# Side-chain replacements in a minibinder against a Streptomyces DSBA oxidoreductase

The starting design was a helical minibinder of 70 residues, modelled against a DSBA oxidoreductase from Streptomyces.

Target: MNDATASPSAPARPPHPVLDVWCELQCPDCHAALDDLRALRERYGDRLDIRLRHFPLAKHKHAYAAAQAAEEAAEQGQGWPYTEAVLARTEELAKGGEKVLLEVAAELGLDAEEMDTALIDGRHLLIVDADQAEGKAIGVTGTPTYVIGGERLDGGKSQEGLRARIEEIADRLLAGAE

Starting binder: MTKEEYKEVMRKIRDVIYINNNLTAFYLDIVSSDYKTYDELIEVIKELSKKHGVSEEVLEELIEEVRKAQ

Here is the predicted structure of the unmutated complex.
Amino acid sequence: MNDATASPSAPARPPHPVLDVWCELQCPDCHAALDDLRALRERYGDRLDIRLRHFPLAKHKHAYAAAQAAEEAAEQGQGWPYTEAVLARTEELAKGGEKVLLEVAAELGLDAEEMDTALIDGRHLLIVDADQAEGKAIGVTGTPTYVIGGERLDGGKSQEGLRARIEEIADRLLAGAE
Amino acid sequence: MTKEEYKEVMRKIRDVIYINNNLTAFYLDIVSSDYKTYDELIEVIKELSKKHGVSEEVLEELIEEVRKAQ
């Protein structure tokens, strides 16, 4: 937002509230959260800034590759469509590894060869590490974990009621920004 | 090694390394180093493992993966 260009007589547009989602693309609980993520994106559109925050879990062999693939897809302009497509196929990812990551990229019309190169040269690894470190610093211990309006919501064992709480906070932030 | 041989061996190296932040810096040093053969890659891995404090167990696994790619 560029406040320097705002007219003195017009109210500034409110900032978009942010929903951070610490997520790991091989995680079954993140797979279980997919319908809620889709519903939130559909309900709010660009009025809610939903950010994928990486939290690779050591027990999941393809966690780092999937996190890097999601960052590359975002650089290519399709971050959330790619992330959702991979989350829909967590068991395939667990068995097939980065072959599945490249297949999803190709199905979405992304440059899968460039993604393959990115997975090897590690260009996104530092972003993944920074997200994980920030998650640990704020008390994230599992995925998915949501942060909105200063409230941390743990979705690791149950998604029940979490979307409704997120919507309640988002709606309050949007109304207050007016 | 060819571009495809390089990618194949680096995937295996990456998969061995992918456990923590100290190993990320180790991997990125390997990627940015100058080598053209499997033997040169092994020597780079040995040198950088000392720099980054990589365990003998991880080092031996990395060397084995490179040798299998030959």

The binder lay with its first two helices against a mostly helical patch of the target. On helix 1, Lys3, Lys7, Arg11 and Arg14 formed salt bridges with the target's acidic Glu98, Glu113 and Asp116, while Met10 touched its Ile120 and Tyr18 its Tyr64 and Leu125. On helix 2, Thr24, Tyr27, Leu28 and Val31 covered the target from Ile120 to Asp129.

All structures and all judgments of binding were computed, not measured. Each design was built on the baseline, the best sequence so far, and compared with it. Replacements always refer to the binder.

## Arg14→Ile, Tyr27→Val and Val31→Gln

From what the model says, these replacements likely diminished binding greatly. Arg14 had paired with the target's Glu98 and hydrogen-bonded to its Leu119 backbone, Tyr27 had bonded to its Ile120 backbone, and Val31 had rested on its Asp121. Isoleucine and valine side chains cannot form such bonds, but the variant could not be placed reliably on the target, so the cause stayed uncertain. The baseline was kept.

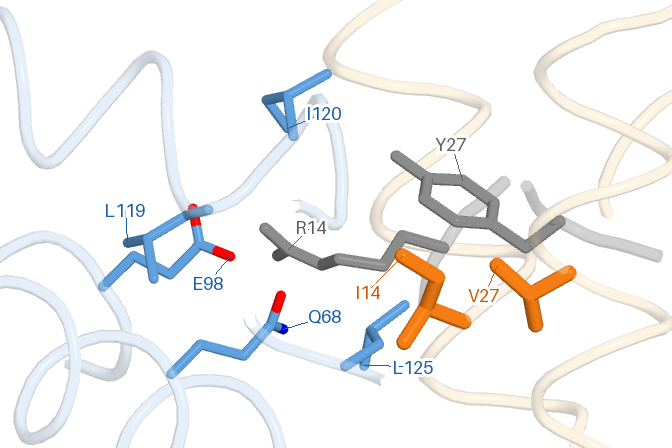
Arg14→Ile and Tyr27→Val near the target's Glu98, Leu119 and Ile120, with old side chains gray, new ones orange and target residues blue. Here and below, any dashes link polar atoms that lie close in one sampled model; a bond that most other predictions lack is treated as absent in the text.

## Arg14→Phe, Ile19→Asn and Tyr27→Phe

After these replacements, the predicted affinity was lower. Phe14 lay against the target's Tyr64, Ala65, Gln68 and Leu125 but gave up arginine's salt bridge and backbone bond. Phe27 still packed but lost its hydrogen bond, Asn19 only grazed the target's Lys61, and the binder's Arg11 slipped off the target's Ile120. The added packing apparently did not repay these losses, and the design was dropped.

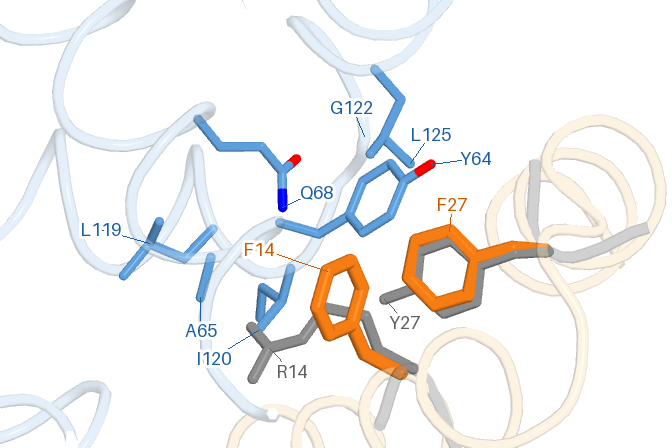
Arg14→Phe and Tyr27→Phe with the target's Tyr64, Gln68, Ile120 and Leu125.

## Tyr18→Met

Per the model, Tyr18→Met probably boosted affinity. This helix 1 position kept its packing against the target's Tyr64 and Leu125, while losing a hydrogen bond to its Gln68. Flexible, nonpolar methionine may have fitted that surface more comfortably than a rigid ring, though the contacts alone did not explain the gain. Met18 entered the baseline.

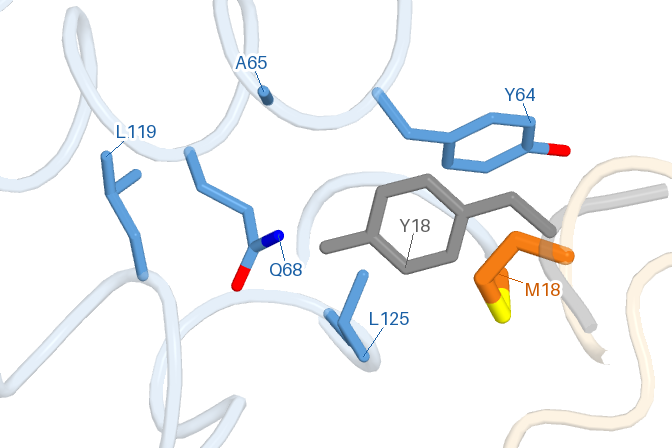
Tyr18→Met beside the target's Tyr64, Gln68 and Leu125.

## Arg11→Leu

The model indicated that Arg11→Leu likely weakened binding sharply. Leucine preserved the packing on the target's Glu98 and Ile120, but not the salt bridges to its Glu98 and Asp116. The binder's Met10 and Asn22 lost packing as well. A positive charge between the two acids therefore seemed to matter beyond simply filling the space, and Arg11 stayed.

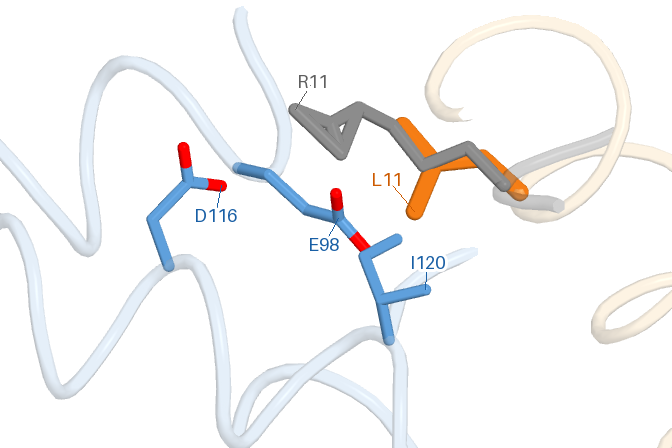
Arg11→Leu among the target's Glu98, Asp116 and Ile120.

## Met10→Phe, Ile19→Glu and Leu28→Gln

With these replacements, the computed affinity was much lower. Phe10 only brushed the target's Ile120, where methionine had packed, and Glu19 lost a faint contact with its Lys61. Gln28 stayed on the target's Leu126 but traded packing on its Gly122 for a backbone hydrogen bond. The binder's Arg11 and Asn22 also lost packing. Poorer nonpolar contact was a plausible cause, but no single replacement could be blamed, and none was retained.

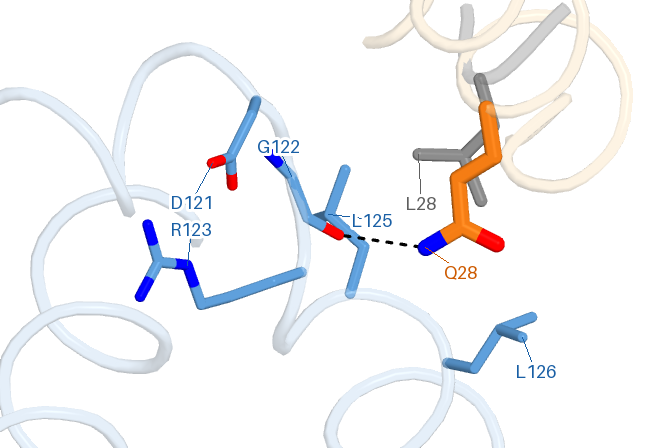
Leu28→Gln next to the target's Gly122 and Leu126.

## Lys7→Arg

According to the model, Lys7→Arg probably left affinity about the same. Lysine had paired with the target's Asp116 and leaned on its Ile120. Arginine did both, adding a salt bridge to the target's Glu113 and a hydrogen bond to its Thr117, while the binder's Asn22 lost packing on the target's Tyr64. Either long, positive side chain seemed adequate here, so the baseline kept lysine.

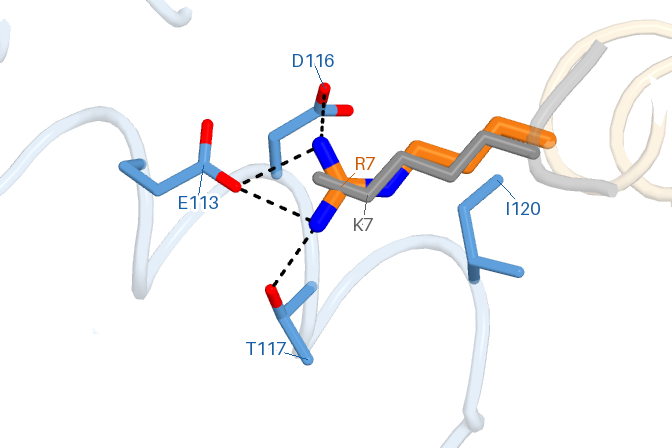
Lys7→Arg with the target's Glu113, Asp116, Thr117 and Ile120.

## Asn22→Tyr

From what the model says, Asn22→Tyr likely had little effect on binding. In the baseline, this loop asparagine hydrogen-bonded to the target's Tyr64 and Asp129 and packed against the former. Tyrosine made no lasting contact, which suggested that those interactions contributed little overall. The baseline did not change.

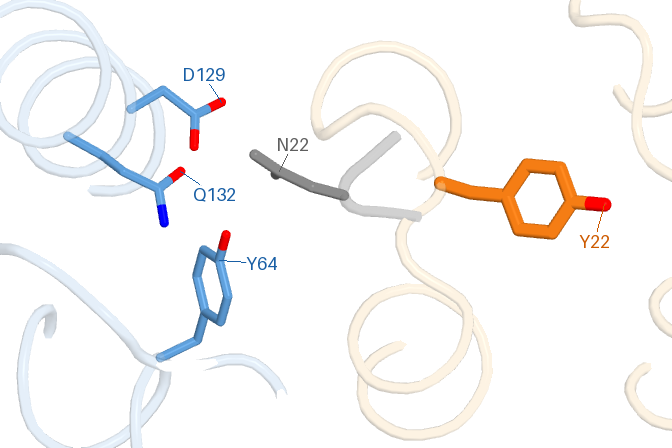
Asn22→Tyr near the target's Tyr64 and Asp129.

## Tyr27→Phe

After Tyr27→Phe alone, the predicted affinity was lower. Removing the hydroxyl cost the hydrogen bond to the target's Ile120 backbone. The ring stayed on the target's Leu125, but neither it nor the binder's Met10 still packed on that isoleucine. The hydroxyl probably helped seat helix 2, and tyrosine was retained.

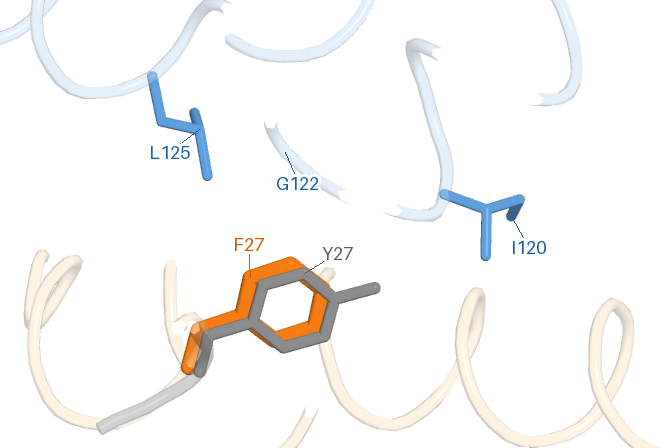
Tyr27→Phe beside the target's Ile120, Gly122 and Leu125.

## Lys7→His, Asn22→Leu and Thr24→Leu

Per the model, this combination probably lowered affinity substantially. His7 kept the packing on the target's Ile120 but reduced the salt bridge with its Asp116 to a hydrogen bond. Leu22 made no stable contact. Leu24 still touched the target's Leu125, but put a nonpolar group against its Asp129, where threonine had offered a hydrogen bond. Either carboxylate may have missed its partner, and the design was set aside.

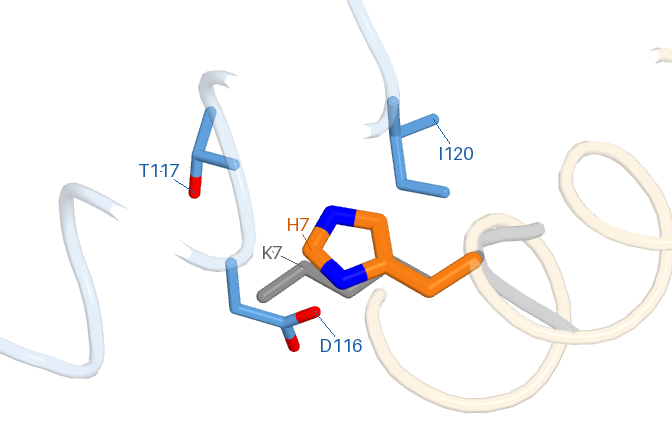
Lys7→His with the target's Asp116, Thr117 and Ile120.

## Met10→Asn

The model suggested that Met10→Asn likely made no real difference to binding. The shorter, polar asparagine scarcely reached the target's Ile120. Elsewhere, the binder's Lys7 gained a salt bridge to the target's Glu113, and the binder's Asn22 lost its packing. Methionine's contact appeared dispensable or easily offset, but with no gain from replacing it, Met10 remained.

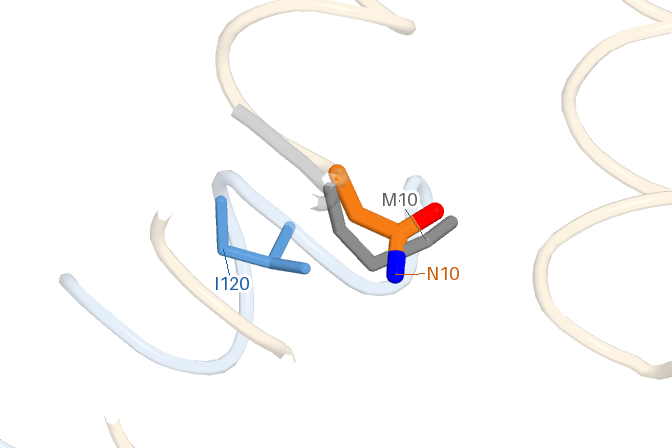
Met10→Asn beside the target's Ile120.

## Arg14→Gly

Following Arg14→Gly, the computed affinity was lower. The salt bridge to the target's Glu98 and the bond to its Leu119 backbone disappeared, and the binder's Lys7 and Arg11 came off the target's Ile120. New contacts from the binder's Asp15 and Asn21 evidently did not compensate. Glycine can also loosen a helix, so the loss may have been partly structural. Arg14 was kept.

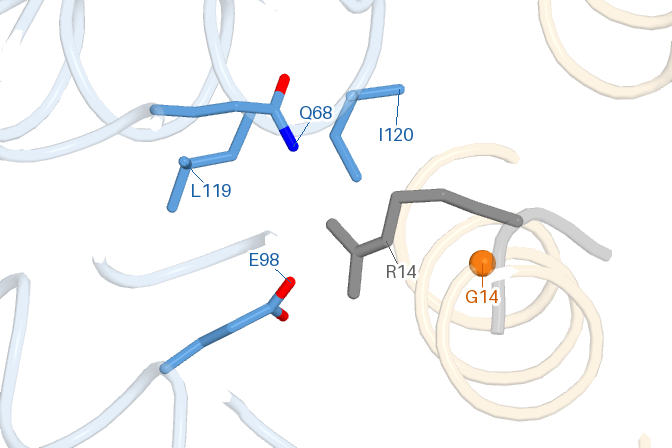
Arg14→Gly near the target's Glu98, Leu119 and Ile120.

## Arg11→Glu, Arg14→Ala and Leu28→Tyr

According to the model, these replacements probably reduced affinity severely. No trustworthy bound arrangement emerged, leaving the new contacts unknown. Both arginines that had paired with the target's Glu98 were gone, and Glu11 would be expected to repel that acid and the target's Asp116. The effect of a bulkier ring by the target's Gly122 and Leu126 could not be separated out. The baseline stood.

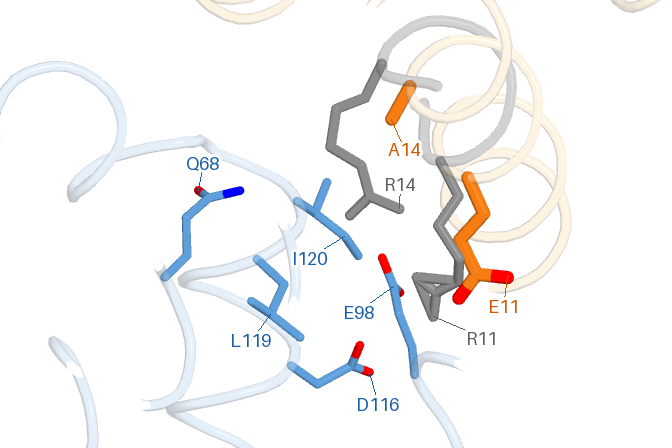
Arg11→Glu and Arg14→Ala with the target's Glu98, Asp116 and Leu119.

## Asn22→Gly, Ser49→Ala and Ala69→Asn

From what the model says, this trio likely enhanced binding. Gly22 gave up asparagine's hydrogen bonds and only skimmed the target's Tyr64. Positions 49 and 69, in helices 3 and 4, had no steady contact with the target before or after, so the contacts offered no explanation. Glycine might have eased the loop's turn, or alanine stabilized helix 3. All three were carried forward.

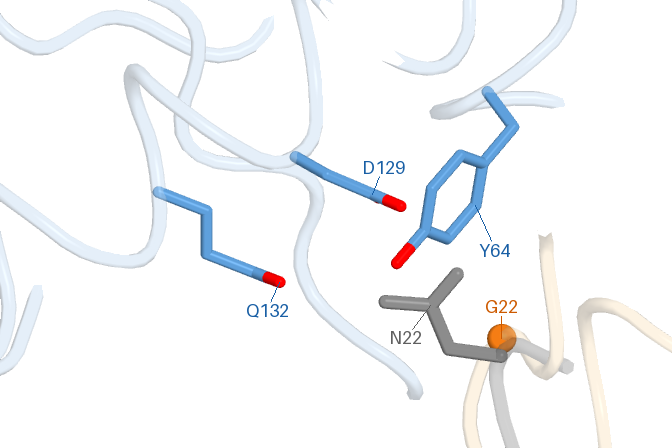
Asn22→Gly near the target's Tyr64 and Asp129.

## Ile13→Val, Asp15→Asn and Ile19→His

After these helix 1 replacements, the predicted affinity was higher. Asp15 had held a negative charge close to the target's Glu98, whereas neutral Asn15 touched it lightly. His19 just reached the target's Ala58, and Val13, like isoleucine, stayed out of the interface. Relief of charge repulsion was a reasonable explanation, although Asp15→Asn was never tested alone. The three joined the baseline.

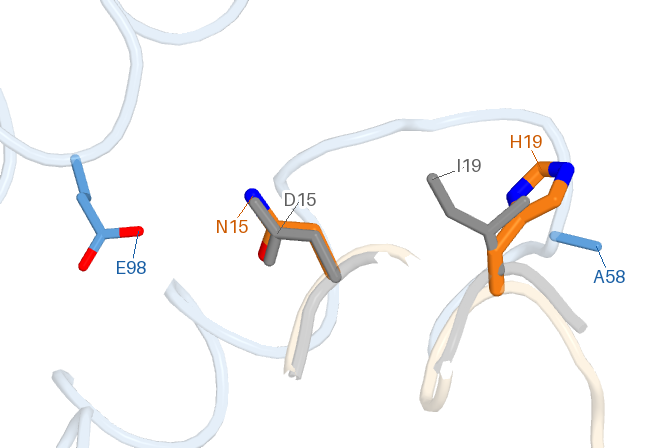
Asp15→Asn and Ile19→His with the target's Glu98 and Ala58.

## Lys7→Ser, Asn21→Tyr and Thr24→Leu

Per the model, these replacements probably lowered affinity steeply. Ser7 lost the salt bridge to the target's Asp116 and most contact with its Ile120, from which the binder's Tyr27 also withdrew. Tyr21 shed faint contacts with the target's Tyr64 and Lys136. Leu24 added packing on the target's Leu126 but lost the hydrogen bond to its Asp129. As before, positions 7 and 24 changed together, so their shares were unresolved. The design was not kept.

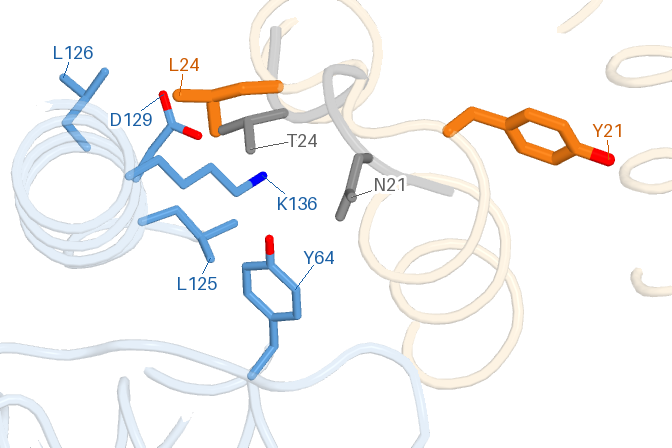
Thr24→Leu and Asn21→Tyr near the target's Tyr64, Leu126, Asp129 and Lys136.

## What the target asked of a binder

The best design carried Ile13→Val, Asp15→Asn, Tyr18→Met, Ile19→His, Asn22→Gly, Ser49→Ala and Ala69→Asn. It was predicted to bind far better than the starting design, with a confidently modelled interface.

Final binder: MTKEEYKEVMRKVRNVIMHNNGLTAFYLDIVSSDYKTYDELIEVIKELAKKHGVSEEVLEELIEEVRKNQ

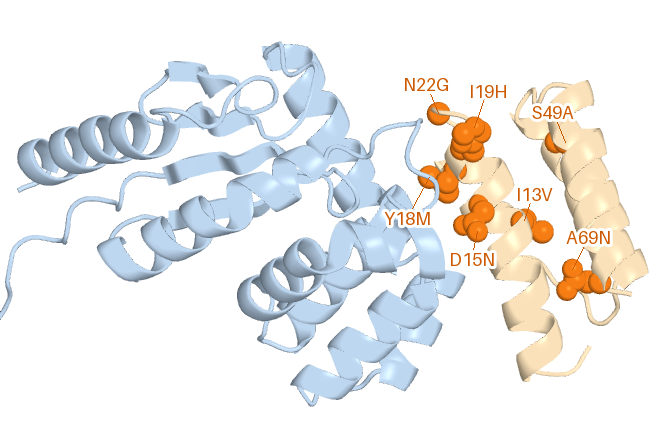
The final complex, with the target pale blue, the binder pale orange and side chains that differ from the start as orange spheres.

The predictions favored long, positive side chains on helix 1 facing the target's Glu98 and Asp116: arginine at 11 and 14, and lysine or arginine at 7. They favored methionine at 18, against the target's Tyr64 and Leu125, and tyrosine at 27, with its hydroxyl on the target's Ile120 backbone.

Evidence from combined replacements was weaker. It pointed to a small hydrogen-bonding residue at 24 for the target's Asp129, nonpolar Leu28 and Val31 along helix 2, a neutral residue at 15 and glycine at 22. Positions 10 and 22 each tolerated losing their contacts.

The predictions argued against placing acids near the target's Glu98, and against giving up the salt bridges or the Tyr27 hydrogen bond, even where nonpolar packing was kept or added.